# Binder substitutions against the archaeal UPF0251 protein DRJ35_07855

The target is the UPF0251 protein DRJ35_07855, from Archaea.

Target sequence: MLPWGRRYRRRGRPPKPRRISDYPPGYIFAPFTPDGQLLLDNPIYMFPDEYEALRLTYYLGLTQEEASKRMGVSRGTFWRILYSARRKLVQSLVERRPLILTEQGPPLNV

Starting minibinder sequence: QIKFALREIRPGKKLQPDQPIESPENRERALYLFPAFLDLAIWALEEYGNKEAHYLYANAAIAAVGNLSEEDRKAGKKIYDEVIKLGEQQ

The two are predicted to dock like this:
Amino acid sequence: MLPWGRRYRRRGRPPKPRRISDYPPGYIFAPFTPDGQLLLDNPIYMFPDEYEALRLTYYLGLTQEEASKRMGVSRGTFWRILYSARRKLVQSLVERRPLILTEQGPPLNV
Amino acid sequence: QIKFALREIRPGKKLQPDQPIESPENRERALYLFPAFLDLAIWALEEYGNKEAHYLYANAAIAAVGNLSEEDRKAGKKIYDEVIKLGEQQ
């Protein structure tokens, strides 16, 4: 059984440019050019557990212990989820890729 | 120069760079991305002394709330200004 984190990454082939209506319903944090064109290639997906961890930490101000209990996970598992969420925030900025906050989890066998 | 913007995805609706955020759920998402980026900005400065990352992450925070109400943007700007002052003091 492969570890969750790395087997959920897309292999190195980026998806073709797509209209935003092809993404799941949700929310996108995306780069755009000075003339207003959104750059929609190679999205980074933030999954429901990841943005829930951000919400509990940064919106509700819960400690890791409080947040982990609320999510029904260990503190260590909560820390790994939050770390992944924070890494994706940075990755979006550095790699200039759209960040999609999606209601669906990653495919398990990619 | 590339700028970031936070947008709602709606089936059949075209995204616009200045489109306001209309749903309470998606406003809440903007409101937790803002402090998440500011925490990263403080972390970059305090742990690594990296002013470039500090300003990059702080500016991402302000971008995350850029399509919210004027009230939300003003509240965010006030906090952002305090965080930027930390970088100016070092």

All structures and effects described here are a model's predictions, plausible but untested by experiment.

## Mutant 1

What happens when the binder's strand takes K3→I and L6→I?

The pair is predicted to be deleterious, so the starting design remains the parent, the best design so far. Position 3 keeps its backbone hydrogen bond with target F32 but no longer packs against it. L6 rests on target F29, whereas I6 only grazes target I28 and F29. Isoleucine generally suits strands, but either loss of packing could outweigh that.

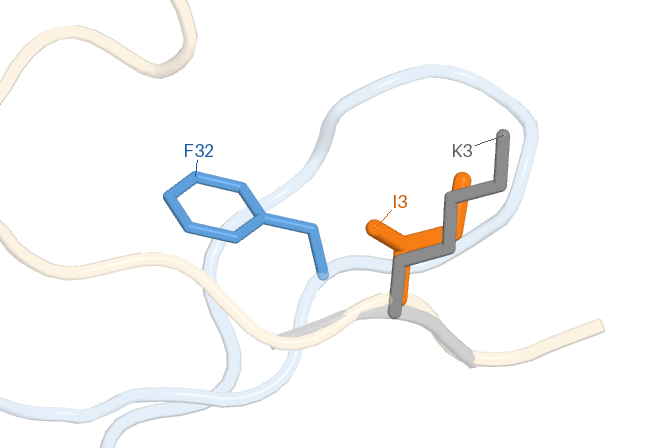
K3→I beside target F32, with the old side chain gray, the new one orange and the target blue. These views use one predicted model apiece and draw its polar contacts as dashes; the discussion ignores those that don't recur across predictions.

## Mutant 2

How do I9→N in the strand and F37→Y in helix 1 fare together?

They are expected to reduce affinity sharply. In the parent, I9 nestles among target I20, Y23, G26, Y27 and I28, while F37 meets target F29, L89 and L93. The mutant cannot be placed reliably. Both substitutions bring polar groups to largely hydrophobic surfaces, so either may be responsible.

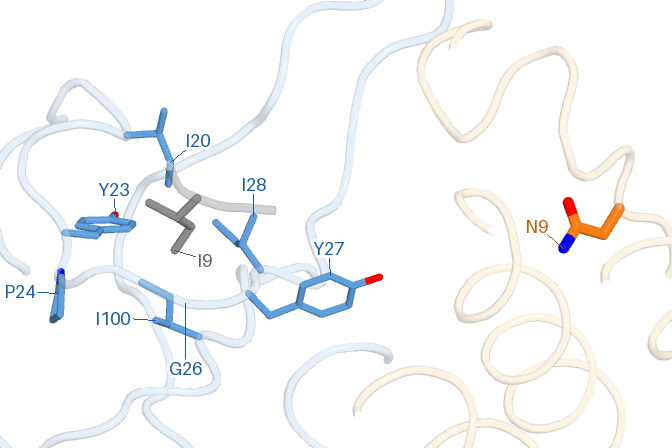
I9→N overlaid on the parent's pose, near target I20, Y23, Y27 and I28.

## Mutant 3

What is the effect of I21→T in a binder loop?

It is predicted to be strongly deleterious. I21 has no persistent contact with the target, and the mutant's binding mode is uncertain, so the contacts do not explain this result.

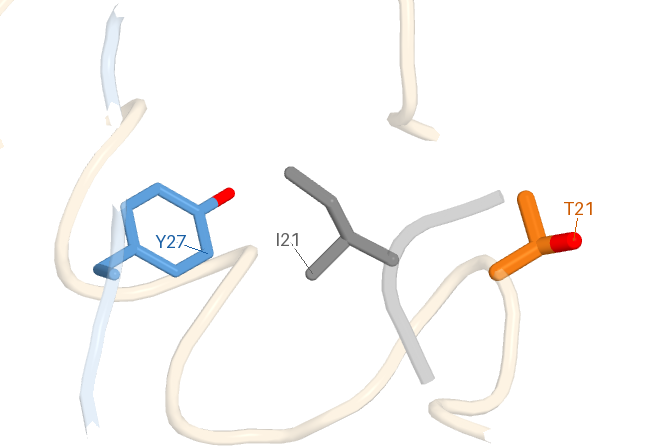
I21→T overlaid on the parent's pose, with target Y27.

## Mutant 4

What follows from Y57→F in helix 2?

A large loss of affinity is expected. Both rings touch target V90 and L93, but the mutant binder sits differently on the target. The tyrosine hydroxyl may help maintain the parent's arrangement, though the contacts do not show how.

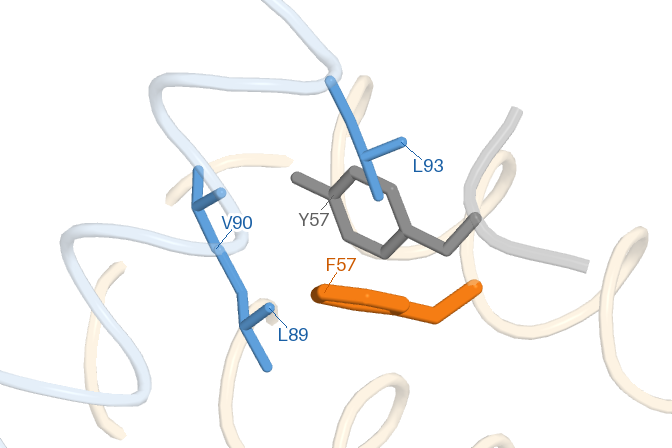
Y57→F beside target L89, V90 and L93.

## Mutant 5

How does helix 1 respond to E28→F and L40→F?

The combination is predicted to be highly deleterious. The parent's E28 forms a salt bridge with target R55 and touches target Y59, and L40 fits against target R86, L89 and V90. No dependable pose emerges for the mutant. Removing the charge at 28 or crowding the site at 40 could each contribute.

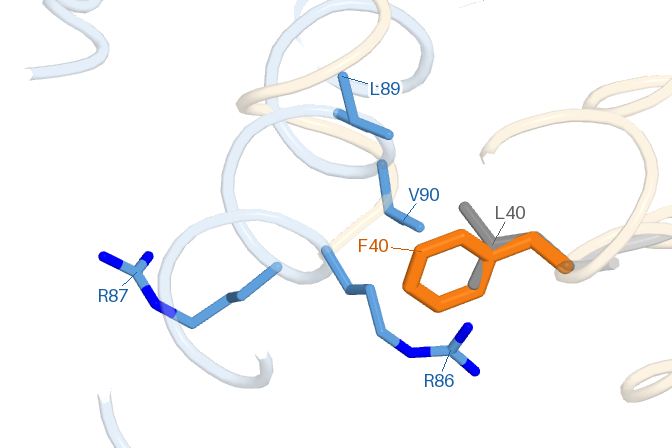
L40→F overlaid on the parent's pose, near target R86, L89 and V90.

## Mutant 6

What does L56→W do in helix 2?

It is expected to reduce affinity greatly. L56 lies against target L93, as do binder F37 and Y57. A bulky indole may not fit this shared space, although the mutant's placement is too uncertain to confirm that.

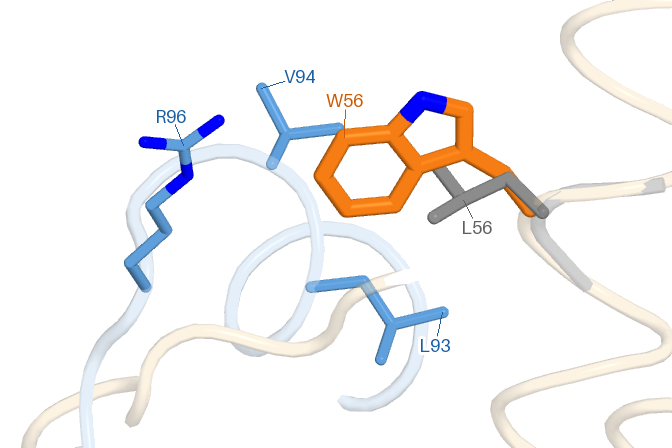
L56→W overlaid on the parent's pose, near target L93, V94 and R96.

## Mutant 7

How does L40→Y in helix 1 compare with the parent?

It is predicted to be strongly deleterious. The binder adopts another pose, in which Y40 leaves the leucine's site at target R86, L89 and V90. It instead touches target P14, P17 and G105 and hydrogen bonds to the backbone of target P15 and G105. The original site probably accommodates tyrosine poorly, and new hydrogen bonds need not mean a better interface.

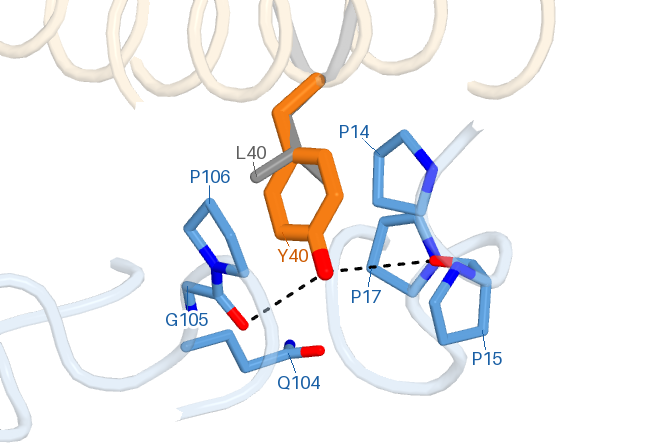
L40→Y with the parent overlaid on the new pose, near target P14, P15, P17 and G105.

## Mutant 8

What comes of pairing A36→V in helix 1 with Y57→W in helix 2?

Affinity is expected to fall steeply. In the parent, A36 sits against target Y58, and Y57 against target V90 and L93. Both substitutions add bulk where the binder's helices meet the target, which may hold the surfaces apart. The mutant has no trustworthy pose, and the two effects cannot be separated.

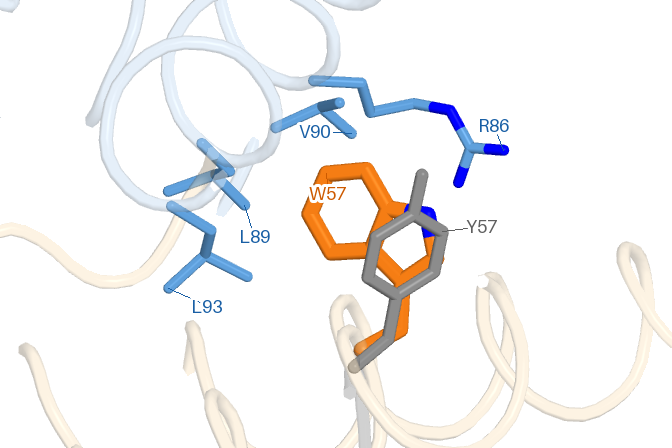
Y57→W overlaid on the parent's pose, near target V90 and L93.

## Mutant 9

What happens with I9→E in the strand and L40→M in helix 1?

This pair is predicted to be severely deleterious, and its binding geometry is unresolved. Glutamate would put a charge where I9 meets the hydrophobic target I20 and I28, while methionine would offer target L89 and V90 a longer, more flexible chain. The charge is a plausible cause, but neither substitution is tested alone.

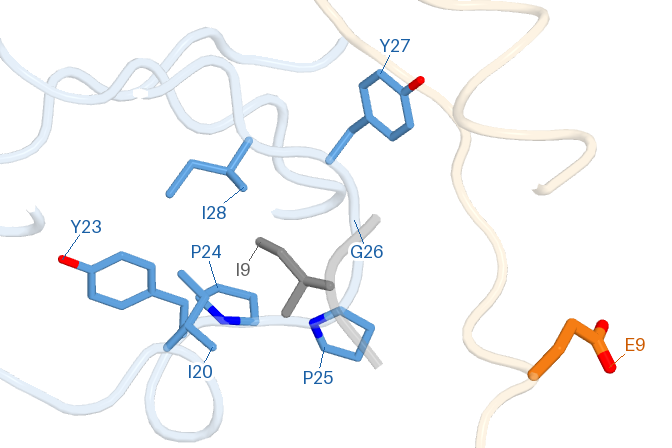
I9→E overlaid on the parent's pose, near target I20, Y23 and I28.

## Mutant 10

What results from L40→I, an exchange of isomers in helix 1?

It is expected to reduce affinity substantially. I40 still reaches target R86, L89 and V90, but binder L56 loses contact with target L93. Branching closer to the backbone may disturb the neighboring packing, which suggests that shape matters here as well as hydrophobicity.

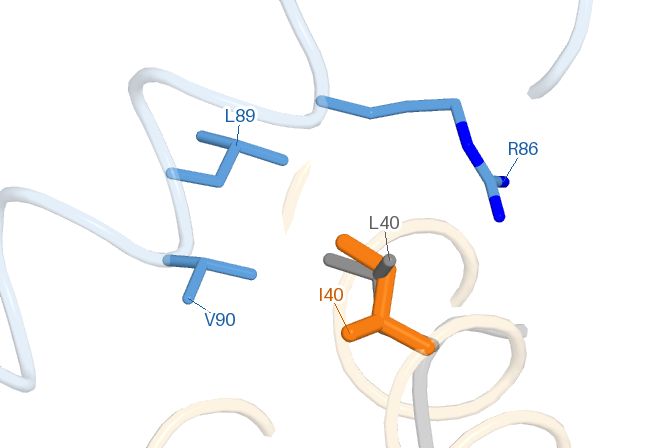
L40→I beside target R86, L89 and V90.

## Mutant 11

How do R29→A in helix 1 and A63→Q in helix 2 affect the design?

Together they are predicted to be highly deleterious. The parent's R29 leans on target Y27 and its A63 on target F29, while the mutant finds no convincing position. Shortening the first side chain may remove useful packing, and lengthening the second may crowd the target's ring.

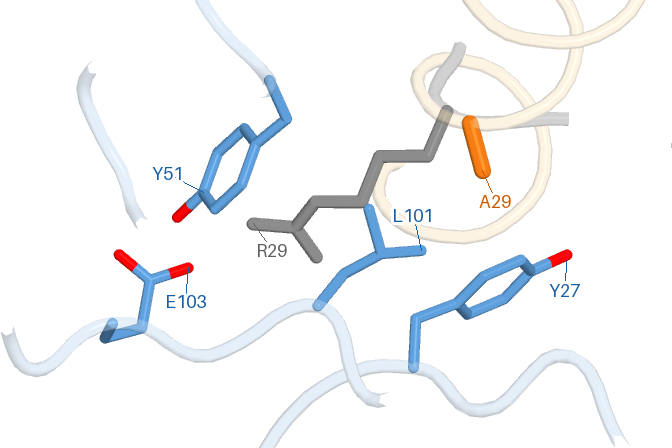
R29→A overlaid on the parent's pose, near target Y27, Y51, L101 and E103.

## Mutant 12

What does L40→F in helix 1 do by itself?

A large drop in affinity is expected, with no reliable pose. This substitution is therefore damaging without E28→F, whose own effect remains unknown. Taken with tyrosine and isoleucine, it suggests that the site formed by target R86, L89 and V90 closely matches leucine's size and shape.

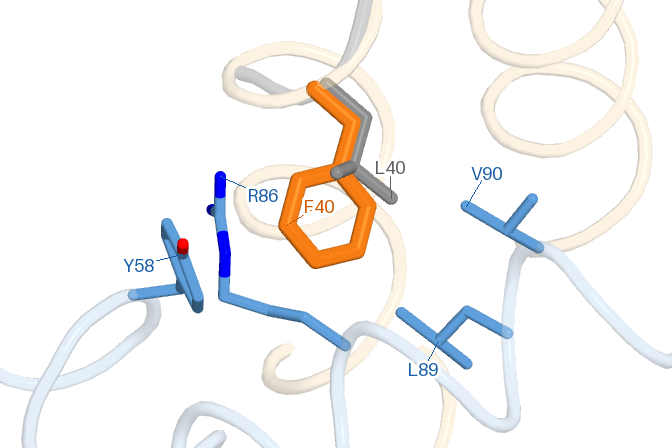
L40→F overlaid on the parent's pose, near target Y58, R86, L89 and V90.

## Mutant 13

How does the loop substitution I21→R fare?

It is predicted to be strongly deleterious, and the starting design is still the parent. I21 has no lasting target contact to lose, and the mutant cannot be positioned with confidence. Since threonine also fares badly, this isoleucine may support the binder's own fold.

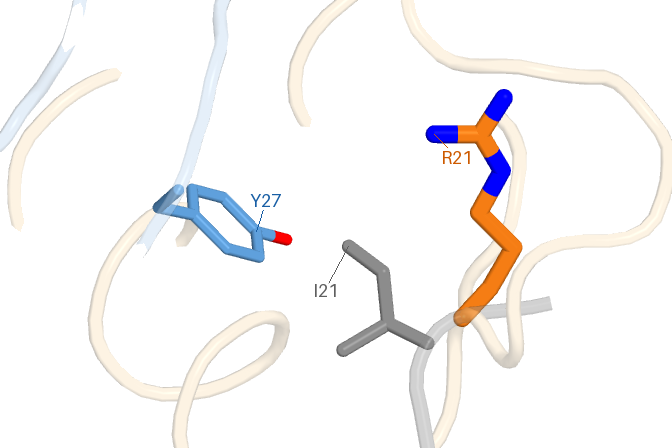
I21→R overlaid on the parent's pose, with target Y27.

## Mutant 14

What happens when the strand takes F4→W and R7→V?

The pair is expected to enhance affinity greatly, and this mutant becomes the parent. Like F4, W4 covers target F29, A30, P31 and L93, but here it reaches target R96 in place of S92. V7 keeps the backbone hydrogen bond to target I28. Elsewhere, binder P17 replaces L15 against target L38, and binder E8 loses contact with target Y27.

The larger indole may fill the space between the target's strand and helix more fully, while valine may steady the binder's strand. Neither can be credited alone.

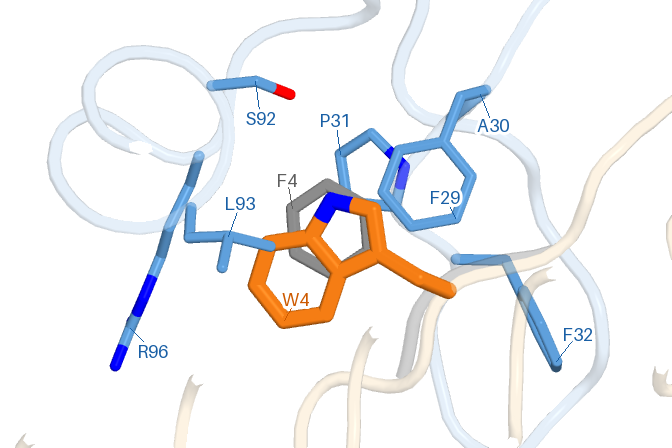
F4→W with the earlier binder overlaid on the new pose, near target F29, P31, L93 and R96.

## Mutant 15

What is the effect of Y32→T in helix 1?

It is predicted to be beneficial and is carried forward into the new parent. Y32 touches target Y51, L54, R55, Y58 and Y59. T32 gives up Y58 and Y59 but adds a hydrogen bond to target Y51. Binder E28 regains its salt bridge with target R55, while target Y27 gains packing from binder E8 and a hydrogen bond from binder N26. The smaller, polar side chain may let the helix settle more favorably.

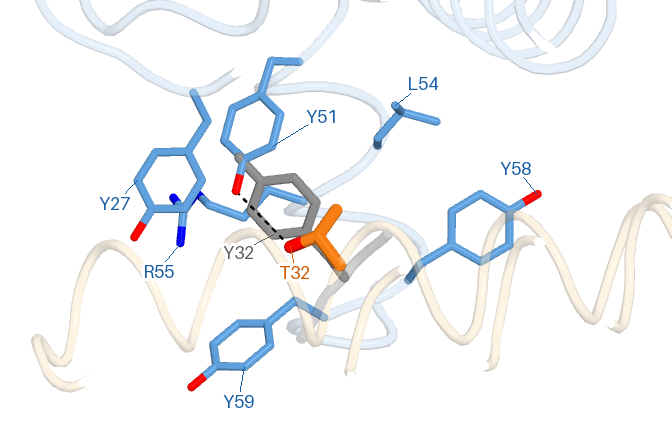
Y32→T among target Y51, L54, R55, Y58 and Y59.

## Mutant 16

What follows from R10→I in the loop after the binder's strand?

It is predicted to be neutral and is not kept. Neither side chain engages the target consistently, which fits a position that tolerates very different chemistry.

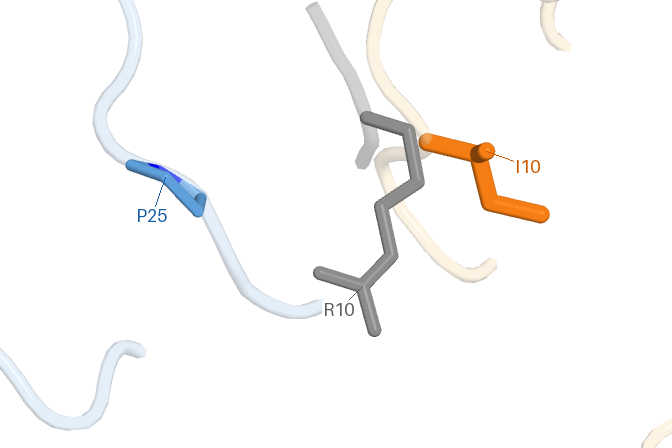
R10→I near target P25.

## Mutant 17

How do K3→D in the strand and E28→L in helix 1 compare with the parent?

Affinity is expected to stay about the same, and the parent is retained. D3 preserves both the backbone hydrogen bond and the packing with target F32. L28 still touches target Y59 but loses the packing and salt bridge with target R55. That bridge seems dispensable, unless the two substitutions offset each other.

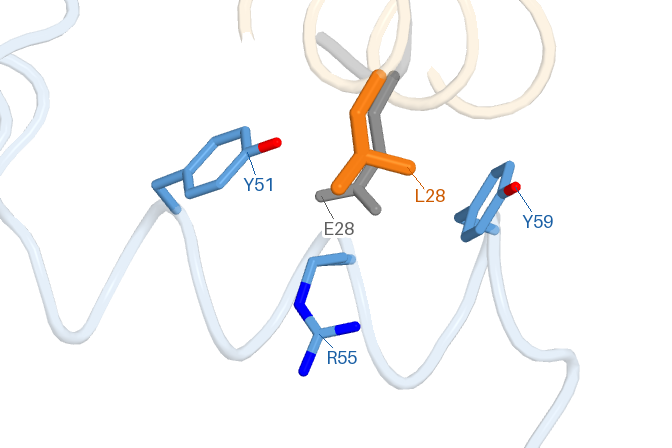
E28→L beside target Y51, R55 and Y59.

## Mutant 18

What does R29→M do in helix 1?

The predicted effect is neutral, so the parent stands. Both side chains lie along target Y27 and Y51. Methionine gives up arginine's salt bridge with target E103 and gains a hydrophobic contact with target L101, apparently an even trade.

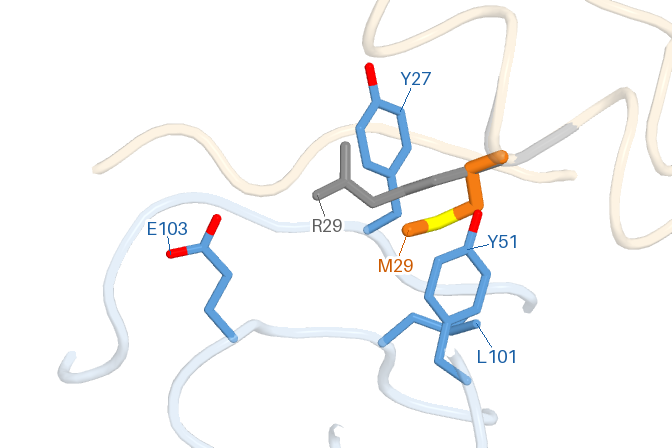
R29→M among target Y27, Y51, L101 and E103.

## Mutant 19

What comes of combining P17→A in a loop with W43→E in helix 1?

The pair is predicted to be neutral and is not adopted. P17 touches target F32, G36 and L38, whereas A17 reaches only F32. W43 merely brushes target R86, while E43 forms a salt bridge with it. The loss and gain may cancel, or both may matter little.

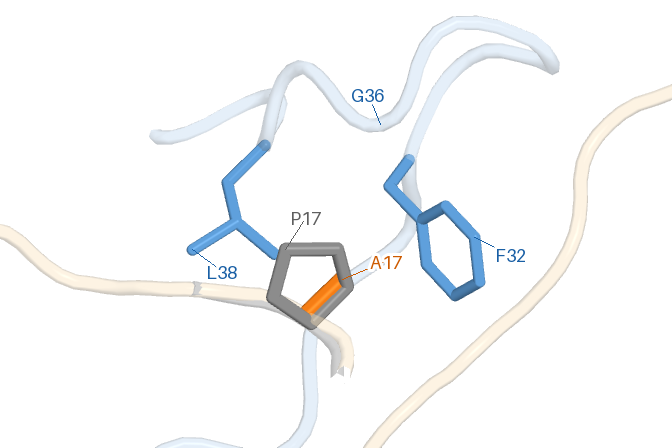
P17→A beside target F32, G36 and L38.

## What this target wants from a binder

The best design is mutant 15, which carries F4→W, R7→V and Y32→T and is expected to bind far better than the starting design.

Final sequence: QIKWALVEIRPGKKLQPDQPIESPENRERALTLFPAFLDLAIWALEEYGNKEAHYLYANAAIAAVGNLSEEDRKAGKKIYDEVIKLGEQQ

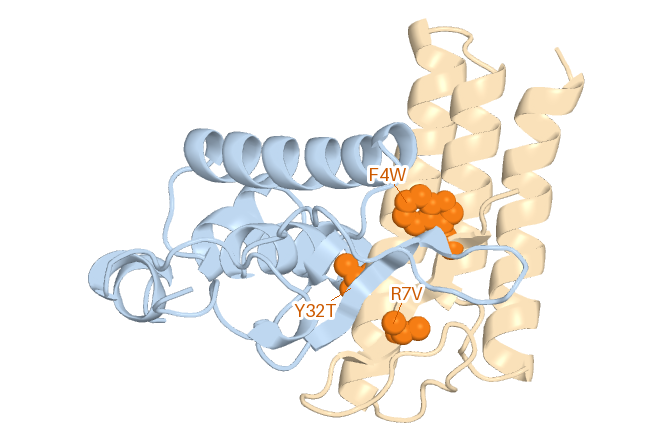
The final complex, with the target pale blue, the binder pale orange and the side chains that differ from the start as orange spheres.

The predictions favor a binder strand whose backbone at positions 3, 5, 7 and 9 pairs with target F32, A30, I28 and G26. The best version has tryptophan at 4 together with valine at 7, and keeps L6 against target F29 and the hydrophobic I9 against target I20 and I28.

In the helices, they favor covering target F29, L89, V90 and L93 with closely fitted side chains: aromatic F37 and Y57, leucines at 40 and 56, and alanines at 60 and 63. Nearby, the small, polar binder T32 hydrogen bonds to target Y51, and binder D39, never varied, links target Y58 and R86. Position 29 accepts a long arginine or methionine, and single salt bridges at 28, 29 or 43 appear to matter less than fit.

The predictions argue against aromatic residues or isoleucine at binder position 40, tryptophan at 56, phenylalanine at 57, and threonine or arginine at 21. Polar residues at 9 or 37 and added bulk at 36 or 63 also look risky, although that evidence comes only from paired substitutions.